# Notebook: substitutions in a nanobody against a FAS1-like dehydratase domain protein

## The starting design

The target was a FAS1-like dehydratase domain-containing protein from Bacillaceae; the chain shown may be one domain of it. The binder was a nanobody, numbered here sequentially along its chain, not by an antibody scheme.

Target sequence: MIDKKWIGAKTDWIPITVTSKQIEQFCQTIDEKNPLYLDKHAAKKAGYEDILLPPTYPILFWQRLKIPWLIGDFTMIQSEQSFSYKQTLIANKRYHCQIDLKKLRTRGKQQFIVHRLSIVDKDKLAATSDTTMVLRYTEE

Starting nanobody sequence: QVQLQESGGGLVQPGGSLRLSCAASGSLLRLFDFGWYRQPPGKQREWVATIEVFGDTEYADSVKGRFAISRDNAKNTVYLQMNDLKPEDTAVYYCNAYFFNVHSWGQGTQVTVSS

Structure prediction before any mutation:
Amino acid sequence: MIDKKWIGAKTDWIPITVTSKQIEQFCQTIDEKNPLYLDKHAAKKAGYEDILLPPTYPILFWQRLKIPWLIGDFTMIQSEQSFSYKQTLIANKRYHCQIDLKKLRTRGKQQFIVHRLSIVDKDKLAATSDTTMVLRYTEE
Amino acid sequence: QVQLQESGGGLVQPGGSLRLSCAASGSLLRLFDFGWYRQPPGKQREWVATIEVFGDTEYADSVKGRFAISRDNAKNTVYLQMNDLKPEDTAVYYCNAYFFNVHSWGQGTQVTVSS
């Protein structure tokens, strides 16, 4: 189980750049066809420098981060995400991301957890995503 | 919910080769990272290799240059090609799938390198 001492803990910041090819592969997997994610000409006509990241793409940034408190044997029995964008995220631009542990409540063999993923463009906040998780543990 | 099944383990002589396979089933498998771990007799499980969602690979120093991880997204199968096998490669080898901070594990396949 996650110890409550970790409430407010933050990961290291890591650099993230998403290529146009990665966005295309993601879109194929989730059957997303919006030309703003797939066609540079469509994105440029809309006023962007490159194709956009789909709004749910940042879930893949979790796989790049080391989260020292999120360890042990558990089952994720529920998850929910929300997204808040200050900027549209685009392909081939360098961002940095970090996750922090916002809330933790333990109830029996379950923990109710809120993590925040923060995405920045240099020192400007570009987006956040809050993830509410319910984890179930097999041990006492 | 990802289920993983390893195969291809066995007994092999030092210097020999073996190819492990991991059949994956579940949803959104193309978004997963996959890896191989091993547990030598009487030791803790240790990381061997990873293949990321978009194909980048990474290896433990002890296997670099001898082992190669690959994935076939059309077949939902992950491979570990093991060459120039040594007695210290003897272990139970586990397939691992990783998505959104959840690790899923196979049952393991035994690899024994002995004369």
């Amino acid at each position: 189980m996650i110890d409550k001492k970790w409430i407010g803990a933050k990961t290291d910041w890591i650099p993230i750049t998403v290529t146009s090819k990665q966005i295309e592969q993601f879109c194929q997997t989730i059957d997303e066809k919006n030309p703003l994610y797939l066609d540079k000409h469509a994105a440029k006509k809309a006023g962007y420098e490159d194709i956009l990241l789909p709004p749910t793409y940042p879930i893949l940034f979790w796989q790049r981060l080391k989260i020292p408190w999120l360890i042990g044997d558990f089952t994720m029995i529920q998850s929910e995400q929300s997204f808040s964008y200050k900027q549209t995220l685009i392909a081939n631009k360098r961002y940095h991301c970090q996750i922090d542990l916002k809330k933790l409540r333990t109830r029996g063999k379950q923990q109710f957890i809120v993590h925040r993923l923060s995405i920045v463009d240099k020192d400007k906040l570009a987006a956040t995503s809050d993830t509410t998780m319910v984890l179930r543990y097999t041990e006492e | 919910q990802v289920q993983l099944q390893e195969s291809g383990g066995g007994l092999v002589q030092p210097g020999g080769s073996l190819r492990l396979s991991c059949a994956a089933s579940g949803s959104l498998l193309r978004l997963f990272d996959f890896g191989w771990y091993r547990q030598p007799p009487g030791k803790q499980r240790e990381w061997v290799a990873t293949i990321e969602v978009f194909g980048d690979t990474e290896y433990a120093d002890s296997v670099k240059g001898r082992f190669a991880i690959s994935r076939d997204n059309a077949k939902n199968t992950v491979y570990l090609q093991m060459n120039d096998l040594k007695p210290e490669d003897t272990a139970v080898y586990y397939c691992n799938a990783y998505f959104f901070n959840v690790h899923s594990w196979g049952q393991g396949t035994q690899v024994t390198v002995s004369s």

All structures and binding outcomes below are computer predictions; nothing was measured in an assay.

In the starting model, all three binder loops met the target. In CDR1, Arg30 lay against target Thr29, while Leu31 rested on Phe26, Thr29 and Leu60 and its backbone hydrogen-bonded to Gln63. In CDR2, Phe54 covered Gln22, Gln25 and Leu60. CDR3 supplied the rest: Tyr98 and Phe99 near Gln63, Phe99 also on Ile59, Phe100 among Ile59, Trp62, Met76, Thr131 and Met133, Asn101 against Trp62 and Leu70, and Val102 on Met76. The target surface was thus largely greasy, with polar groups at intervals.

## Gly55→Leu

Gly55, in CDR2, had no steady contact with the target. The substitution put a bulky hydrophobic side chain where there had been none.

It was predicted to impair binding severely, and the working design stayed unchanged. The model gave no reliable placement for Leu55, so no new contacts can be described. The added bulk may have been hard to accommodate in this loop.

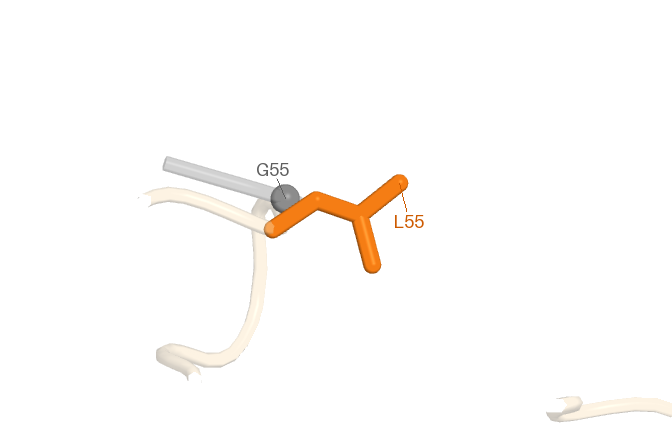
Close-up of Gly55→Leu, with the old side chain in gray and the new one in orange; target residues would be blue, but none is close enough to be drawn. Throughout, dashed lines are the polar contacts of just the one model drawn; the description keeps to bonds found in a majority of the models.

## Phe54→Leu with Phe100→Leu

This variant changed two aromatic residues at once. Phe54 in CDR2 touched target Gln22, Gln25 and Leu60; Phe100 in CDR3 touched Ile59, Trp62, Met76, Thr131 and Met133.

Predicted affinity was higher, and both substitutions entered the working design. Leu54 kept its predecessor's contacts and added Phe26, while Leu100 kept only Trp62, Met76 and Met133. The whole binder also shifted. Gln1 now lay on Ile77 and paired with it backbone to backbone, and the Arg30 side chain hydrogen-bonded to the backbone of Thr29. In exchange, Leu31 lost Thr29 and its hydrogen bond to Gln63, and Asn101 lost Leu70. The smaller side chains may have allowed this resettling, but the pair was never separated, so neither can be credited alone.

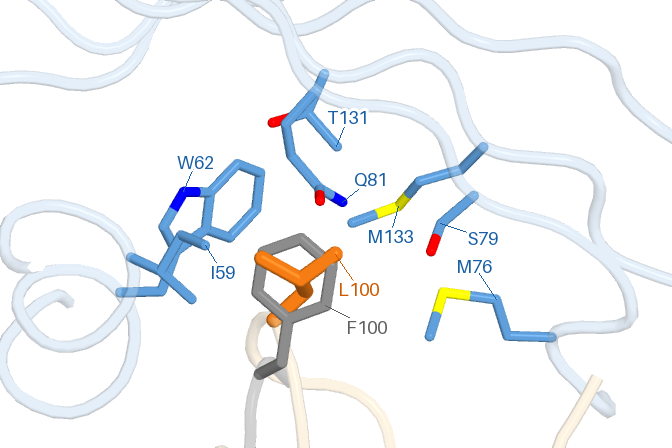
Close-up of Phe100→Leu with target residues Ile59, Trp62, Met76, Ser79, Gln81, Thr131 and Met133.

## Phe99→Tyr

After the shift, Phe99 in CDR3 lay against target Ile59 and Met76. Tyrosine keeps the aromatic ring and adds a hydroxyl.

The variant was predicted to improve binding, and Tyr99 was carried forward. It held both hydrophobic contacts and gained a hydrogen bond to Gln81. The likely reason is that the hydroxyl found a polar partner at no cost to the ring's packing.

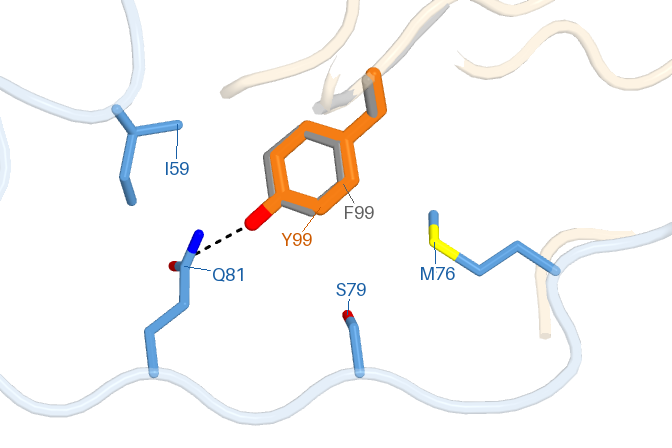
Close-up of Phe99→Tyr with target residues Ile59, Met76, Ser79 and Gln81.

## Val102→Leu

Val102, near the end of CDR3, touched target Leu70, Phe74 and Met76. Leucine is also hydrophobic, but larger.

This substitution was predicted to diminish binding, and valine was retained. Leu102 reached Met133 and kept Phe74 and Met76, but lost Leu70. The contacts alone do not settle why; the larger side chain may simply fit less well.

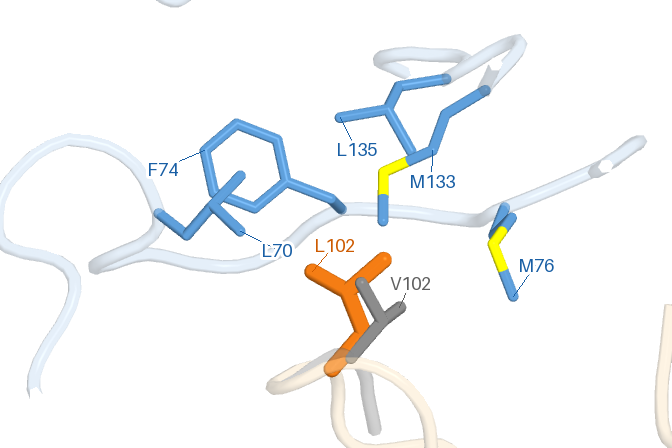
Close-up of Val102→Leu with target residues Leu70, Phe74, Met76, Met133 and Leu135.

## Leu31→Glu with Leu54→Tyr

Leu31 in CDR1 now rested on target Phe26, and Leu54 in CDR2 on Gln22, Gln25, Phe26 and Leu60. This variant gave the first position a negative charge and the second a larger aromatic ring with a hydroxyl.

Predicted affinity was far lower, and neither change was kept. No dependable placement emerged for either new side chain. A charge beside Phe26 is a plausible cause, but the two effects cannot be told apart.

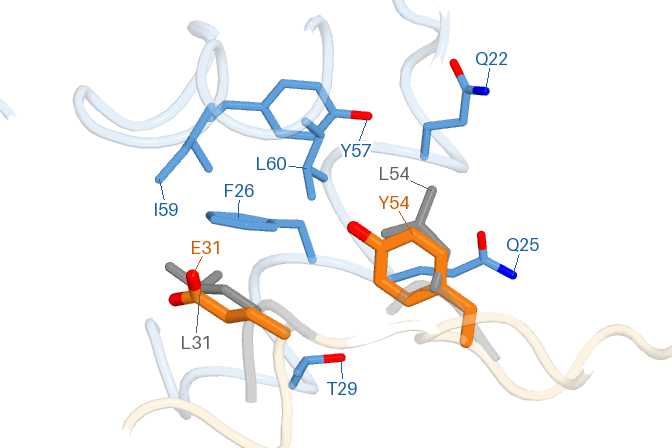
Close-up of Leu54→Tyr and Leu31→Glu with target residues Gln22, Gln25, Phe26, Thr29, Tyr57, Ile59 and Leu60.

## Asn101→Tyr

Asn101, in CDR3, touched target Ile67 in the working design. Tyrosine offered a much larger aromatic side chain.

Binding was predicted to be greatly impaired, so asparagine stayed. Yet Tyr101 made many contacts: Trp62, Ile67, Leu70, His115 and Met133, with a hydrogen bond to His115. Leu31 regained its backbone hydrogen bond to Gln63, and binder Asp33 and Glu52 formed salt bridges with target Arg64. Against this, Gln1 left Ile77, the Val53 backbone lost a hydrogen bond to Thr29, and Tyr99 left Met76. The bulky ring may have gained local contact by disturbing the rest of the interface.

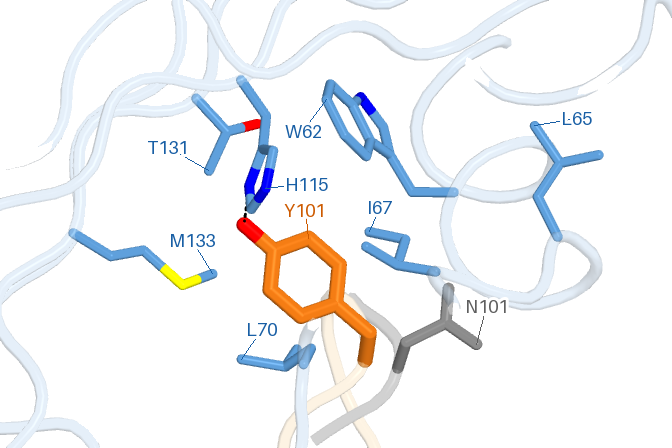
Close-up of Asn101→Tyr with target residues Trp62, Leu65, Ile67, Leu70, His115, Thr131 and Met133.

## Asn101→Leu

The same position, again starting from Asn101 on target Ile67, was next given a hydrophobic side chain without a ring.

This too was predicted to diminish binding by a wide margin, and it was set aside. Leu101 touched Trp62, Ile67, Leu70 and Ile99, but the Val53 backbone again lost its hydrogen bond to Thr29. Leu100 moved off Met76 and Met133 and onto Gln81. As with tyrosine, added contact at 101 came with losses elsewhere, which probably outweighed it.

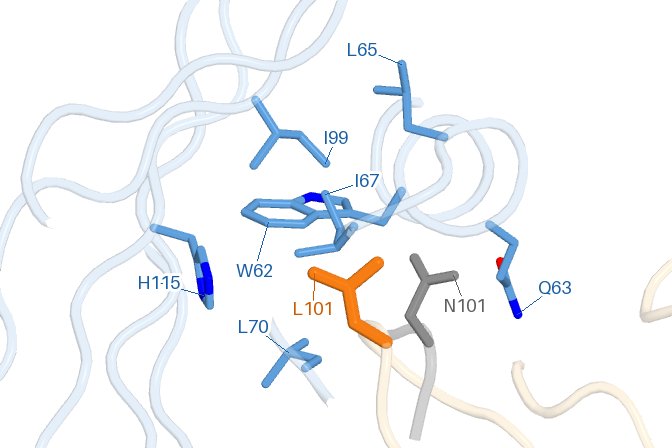
Close-up of Asn101→Leu with target residues Trp62, Gln63, Leu65, Ile67, Leu70, Ile99 and His115.

## Leu31→Ile

Leu31 rested on target Phe26. Isoleucine has the same size and greasiness, but branches closer to the backbone.

Predicted affinity was lower, and leucine was kept. Ile31 touched Ile59 in place of Phe26. Since hydrophobicity barely changed, side-chain shape is the likelier reason.

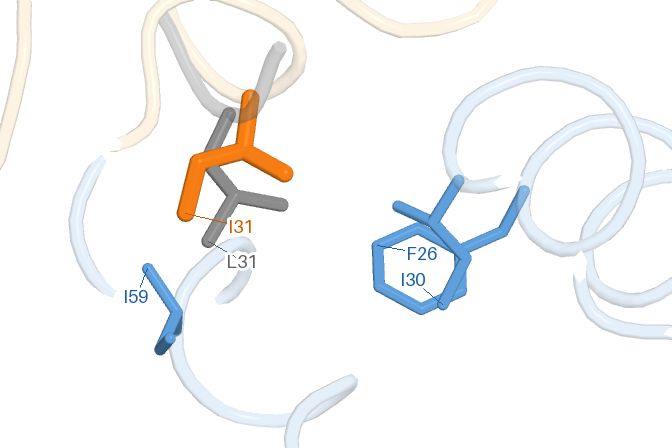
Close-up of Leu31→Ile with target residues Phe26, Ile30 and Ile59.

## Tyr99→His with Leu100→Tyr

Tyr99 lay on target Ile59 and Met76 and hydrogen-bonded to Gln81; its neighbor Leu100 contacted Trp62, Met76 and Met133. Both were replaced together.

The variant was predicted to impair binding strongly, and the working design kept Tyr99 and Leu100. Neither new residue could be placed with confidence. A more polar pair may suit this hydrophobic patch poorly, though the individual contributions remain unknown.

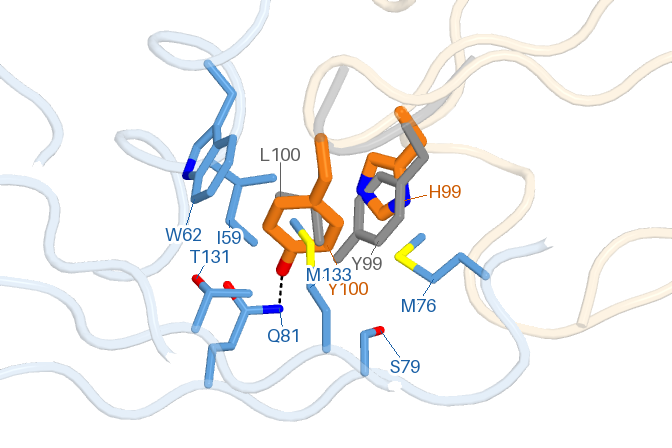
Close-up of Leu100→Tyr and Tyr99→His with target residues Ile59, Trp62, Met76, Ser79, Gln81, Thr131 and Met133.

## Tyr98→Trp with Val102→Thr

Tyr98 touched target Gln63, while Val102 touched Leu70, Phe74 and Met76. The substitutions enlarged the first side chain and made the second more polar.

Predicted affinity fell sharply, and both changes were dropped. Trp98 had only a marginal contact with Gln63, whereas Thr102 retained all of valine's neighbors. The weakened contact at 98 may have contributed, but this double change cannot assign the loss.

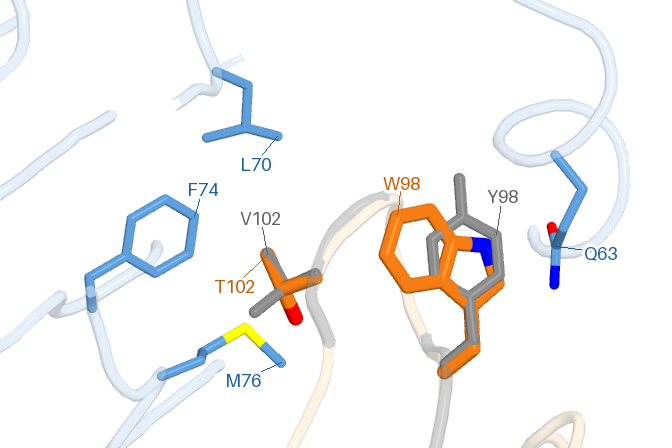
Close-up of Val102→Thr and Tyr98→Trp with target residues Gln63, Leu70, Phe74 and Met76.

## Leu31→Val

Leu31, still resting on target Phe26, was this time shortened to valine.

The substitution was predicted to diminish binding greatly, and leucine remained. Val31 made only faint contact with Phe26, Ile30, Leu60 and Gln63. Its shorter side chain probably filled the space less well.

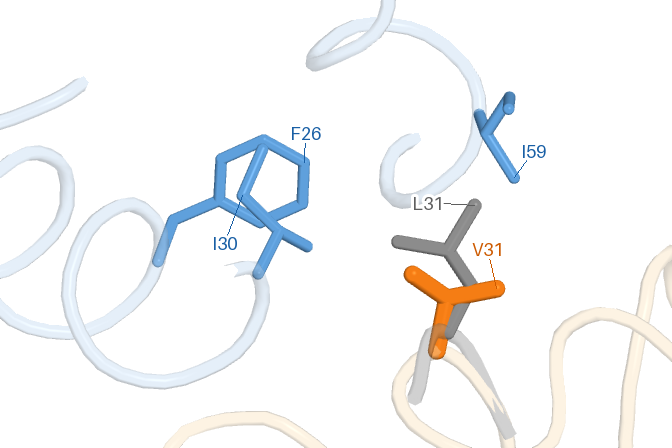
Close-up of Leu31→Val with target residues Phe26, Ile30 and Ile59.

## Leu28→Asn

Leu28, in CDR1, had no steady contact with the target. Asparagine replaced its hydrophobic side chain with a polar one.

This variant was predicted to boost binding, and Asn28 joined the working design. It made no steady target contact either, so the interface does not explain the gain. A polar side chain may simply be better suited to a position away from the target.

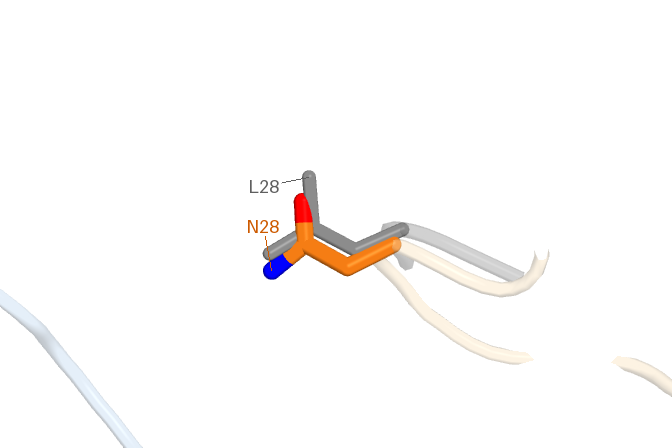
Close-up of Leu28→Asn, with no target residue close enough to be drawn.

## Asp56→Ser

Asp56, in CDR2, also lacked a steady target contact. Serine removed its negative charge and shortened the side chain.

Predicted binding was essentially unchanged, and aspartate was left in place. Ser56 made no steady contact either, which fits the neutral result.

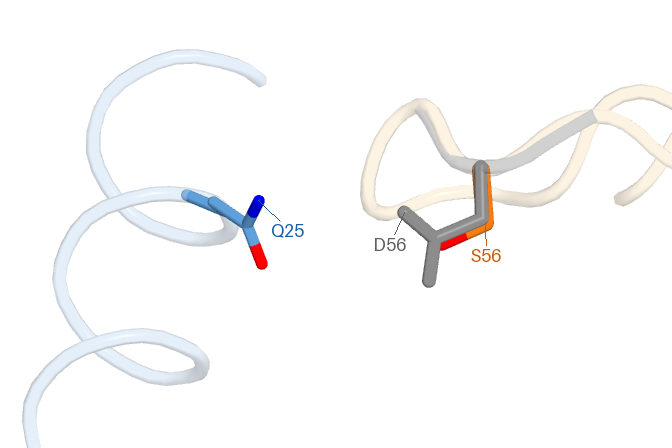
Close-up of Asp56→Ser with target residue Gln25.

## Leu100→Trp

Leu100 sat against target Trp62, Met76 and Met133. Tryptophan remains largely hydrophobic but is far bulkier.

Binding was predicted to be much impaired, and leucine was retained. Trp100 had no trustworthy placement, so its contacts cannot be judged. Excess size is the likeliest problem.

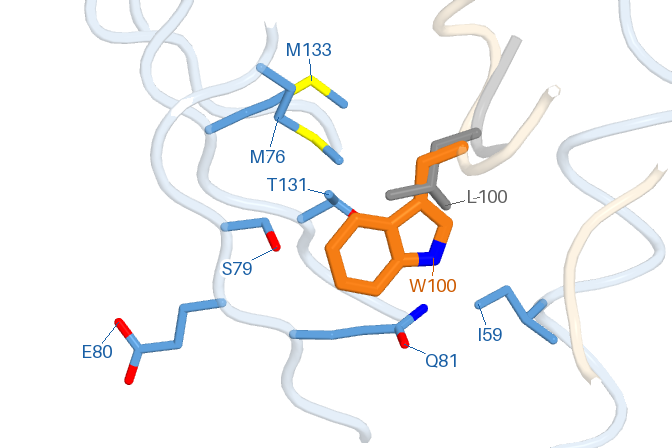
Close-up of Leu100→Trp with target residues Ile59, Met76, Ser79, Glu80, Gln81, Thr131 and Met133.

## Arg30→Tyr

The Arg30 side chain, in CDR1, hydrogen-bonded to the backbone of target Thr29, lay against that residue and formed a salt bridge with Asp31. Tyrosine brought an aromatic ring but no positive charge.

Predicted affinity was far lower, so arginine stayed. Tyr30 touched Thr29 and Ile30, without the salt bridge or hydrogen bond. Elsewhere, Tyr99 left Met76 and the Asn101 side chain lost a hydrogen bond to the backbone of Trp62. Losing the charge beside Asp31 is a likely reason.

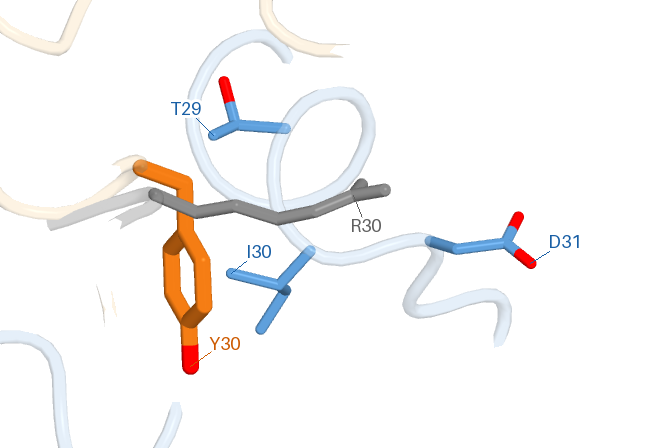
Close-up of Arg30→Tyr with target residues Thr29, Ile30 and Asp31.

## The final design

The best design carried Leu28→Asn, Phe54→Leu, Phe99→Tyr and Phe100→Leu. It was predicted to bind far better than the starting nanobody, with a confidently modelled interface.

Final nanobody sequence: QVQLQESGGGLVQPGGSLRLSCAASGSNLRLFDFGWYRQPPGKQREWVATIEVLGDTEYADSVKGRFAISRDNAKNTVYLQMNDLKPEDTAVYYCNAYYLNVHSWGQGTQVTVSS

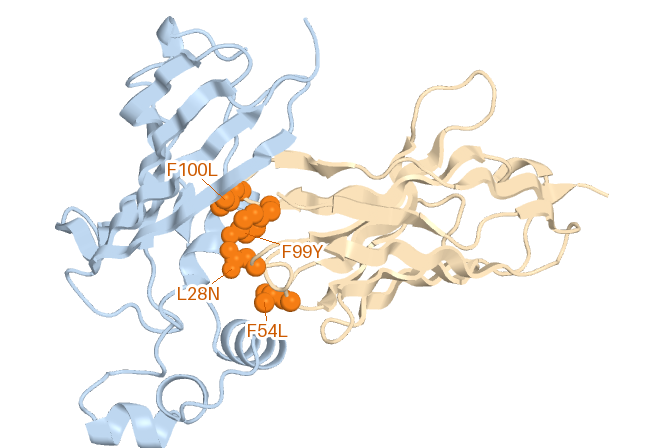
The whole final complex, with the target in pale blue, the binder in pale orange and the side chains that differ from the start as orange spheres.

## What this target wants from a binder

The predictions favor a hydrophobic core with polar anchors around it. At 31, leucine against target Phe26 was preferred over isoleucine and, more strongly, over valine; glutamate failed only in a paired test. At 100, leucine suits the patch of Trp62, Met76 and Met133, and tryptophan is best avoided. Leucine at 54 covers Gln22, Gln25, Phe26 and Leu60, but its benefit was seen only together with Leu100.

Arginine at 30 is favored for its interactions with Thr29 and Asp31. Tyrosine at 99 keeps hydrophobic contact with Ile59 and Met76; its hydrogen bond to Gln81 appeared when it was introduced but not in the final model, so that part of the explanation is tentative. Asparagine at 101 reaches the Trp62 backbone, and larger replacements there were predicted to be costly even when they touched more of the target. Valine at 102 was preferred over leucine, while threonine there and tryptophan at 98 were tested only together.

Away from the contacts, polar Asn28 was favored, position 56 tolerated serine, and leucine at 55 was strongly disfavored. Overall, the predictions favor side chains that fit without disturbing their neighbors over those that merely add contact.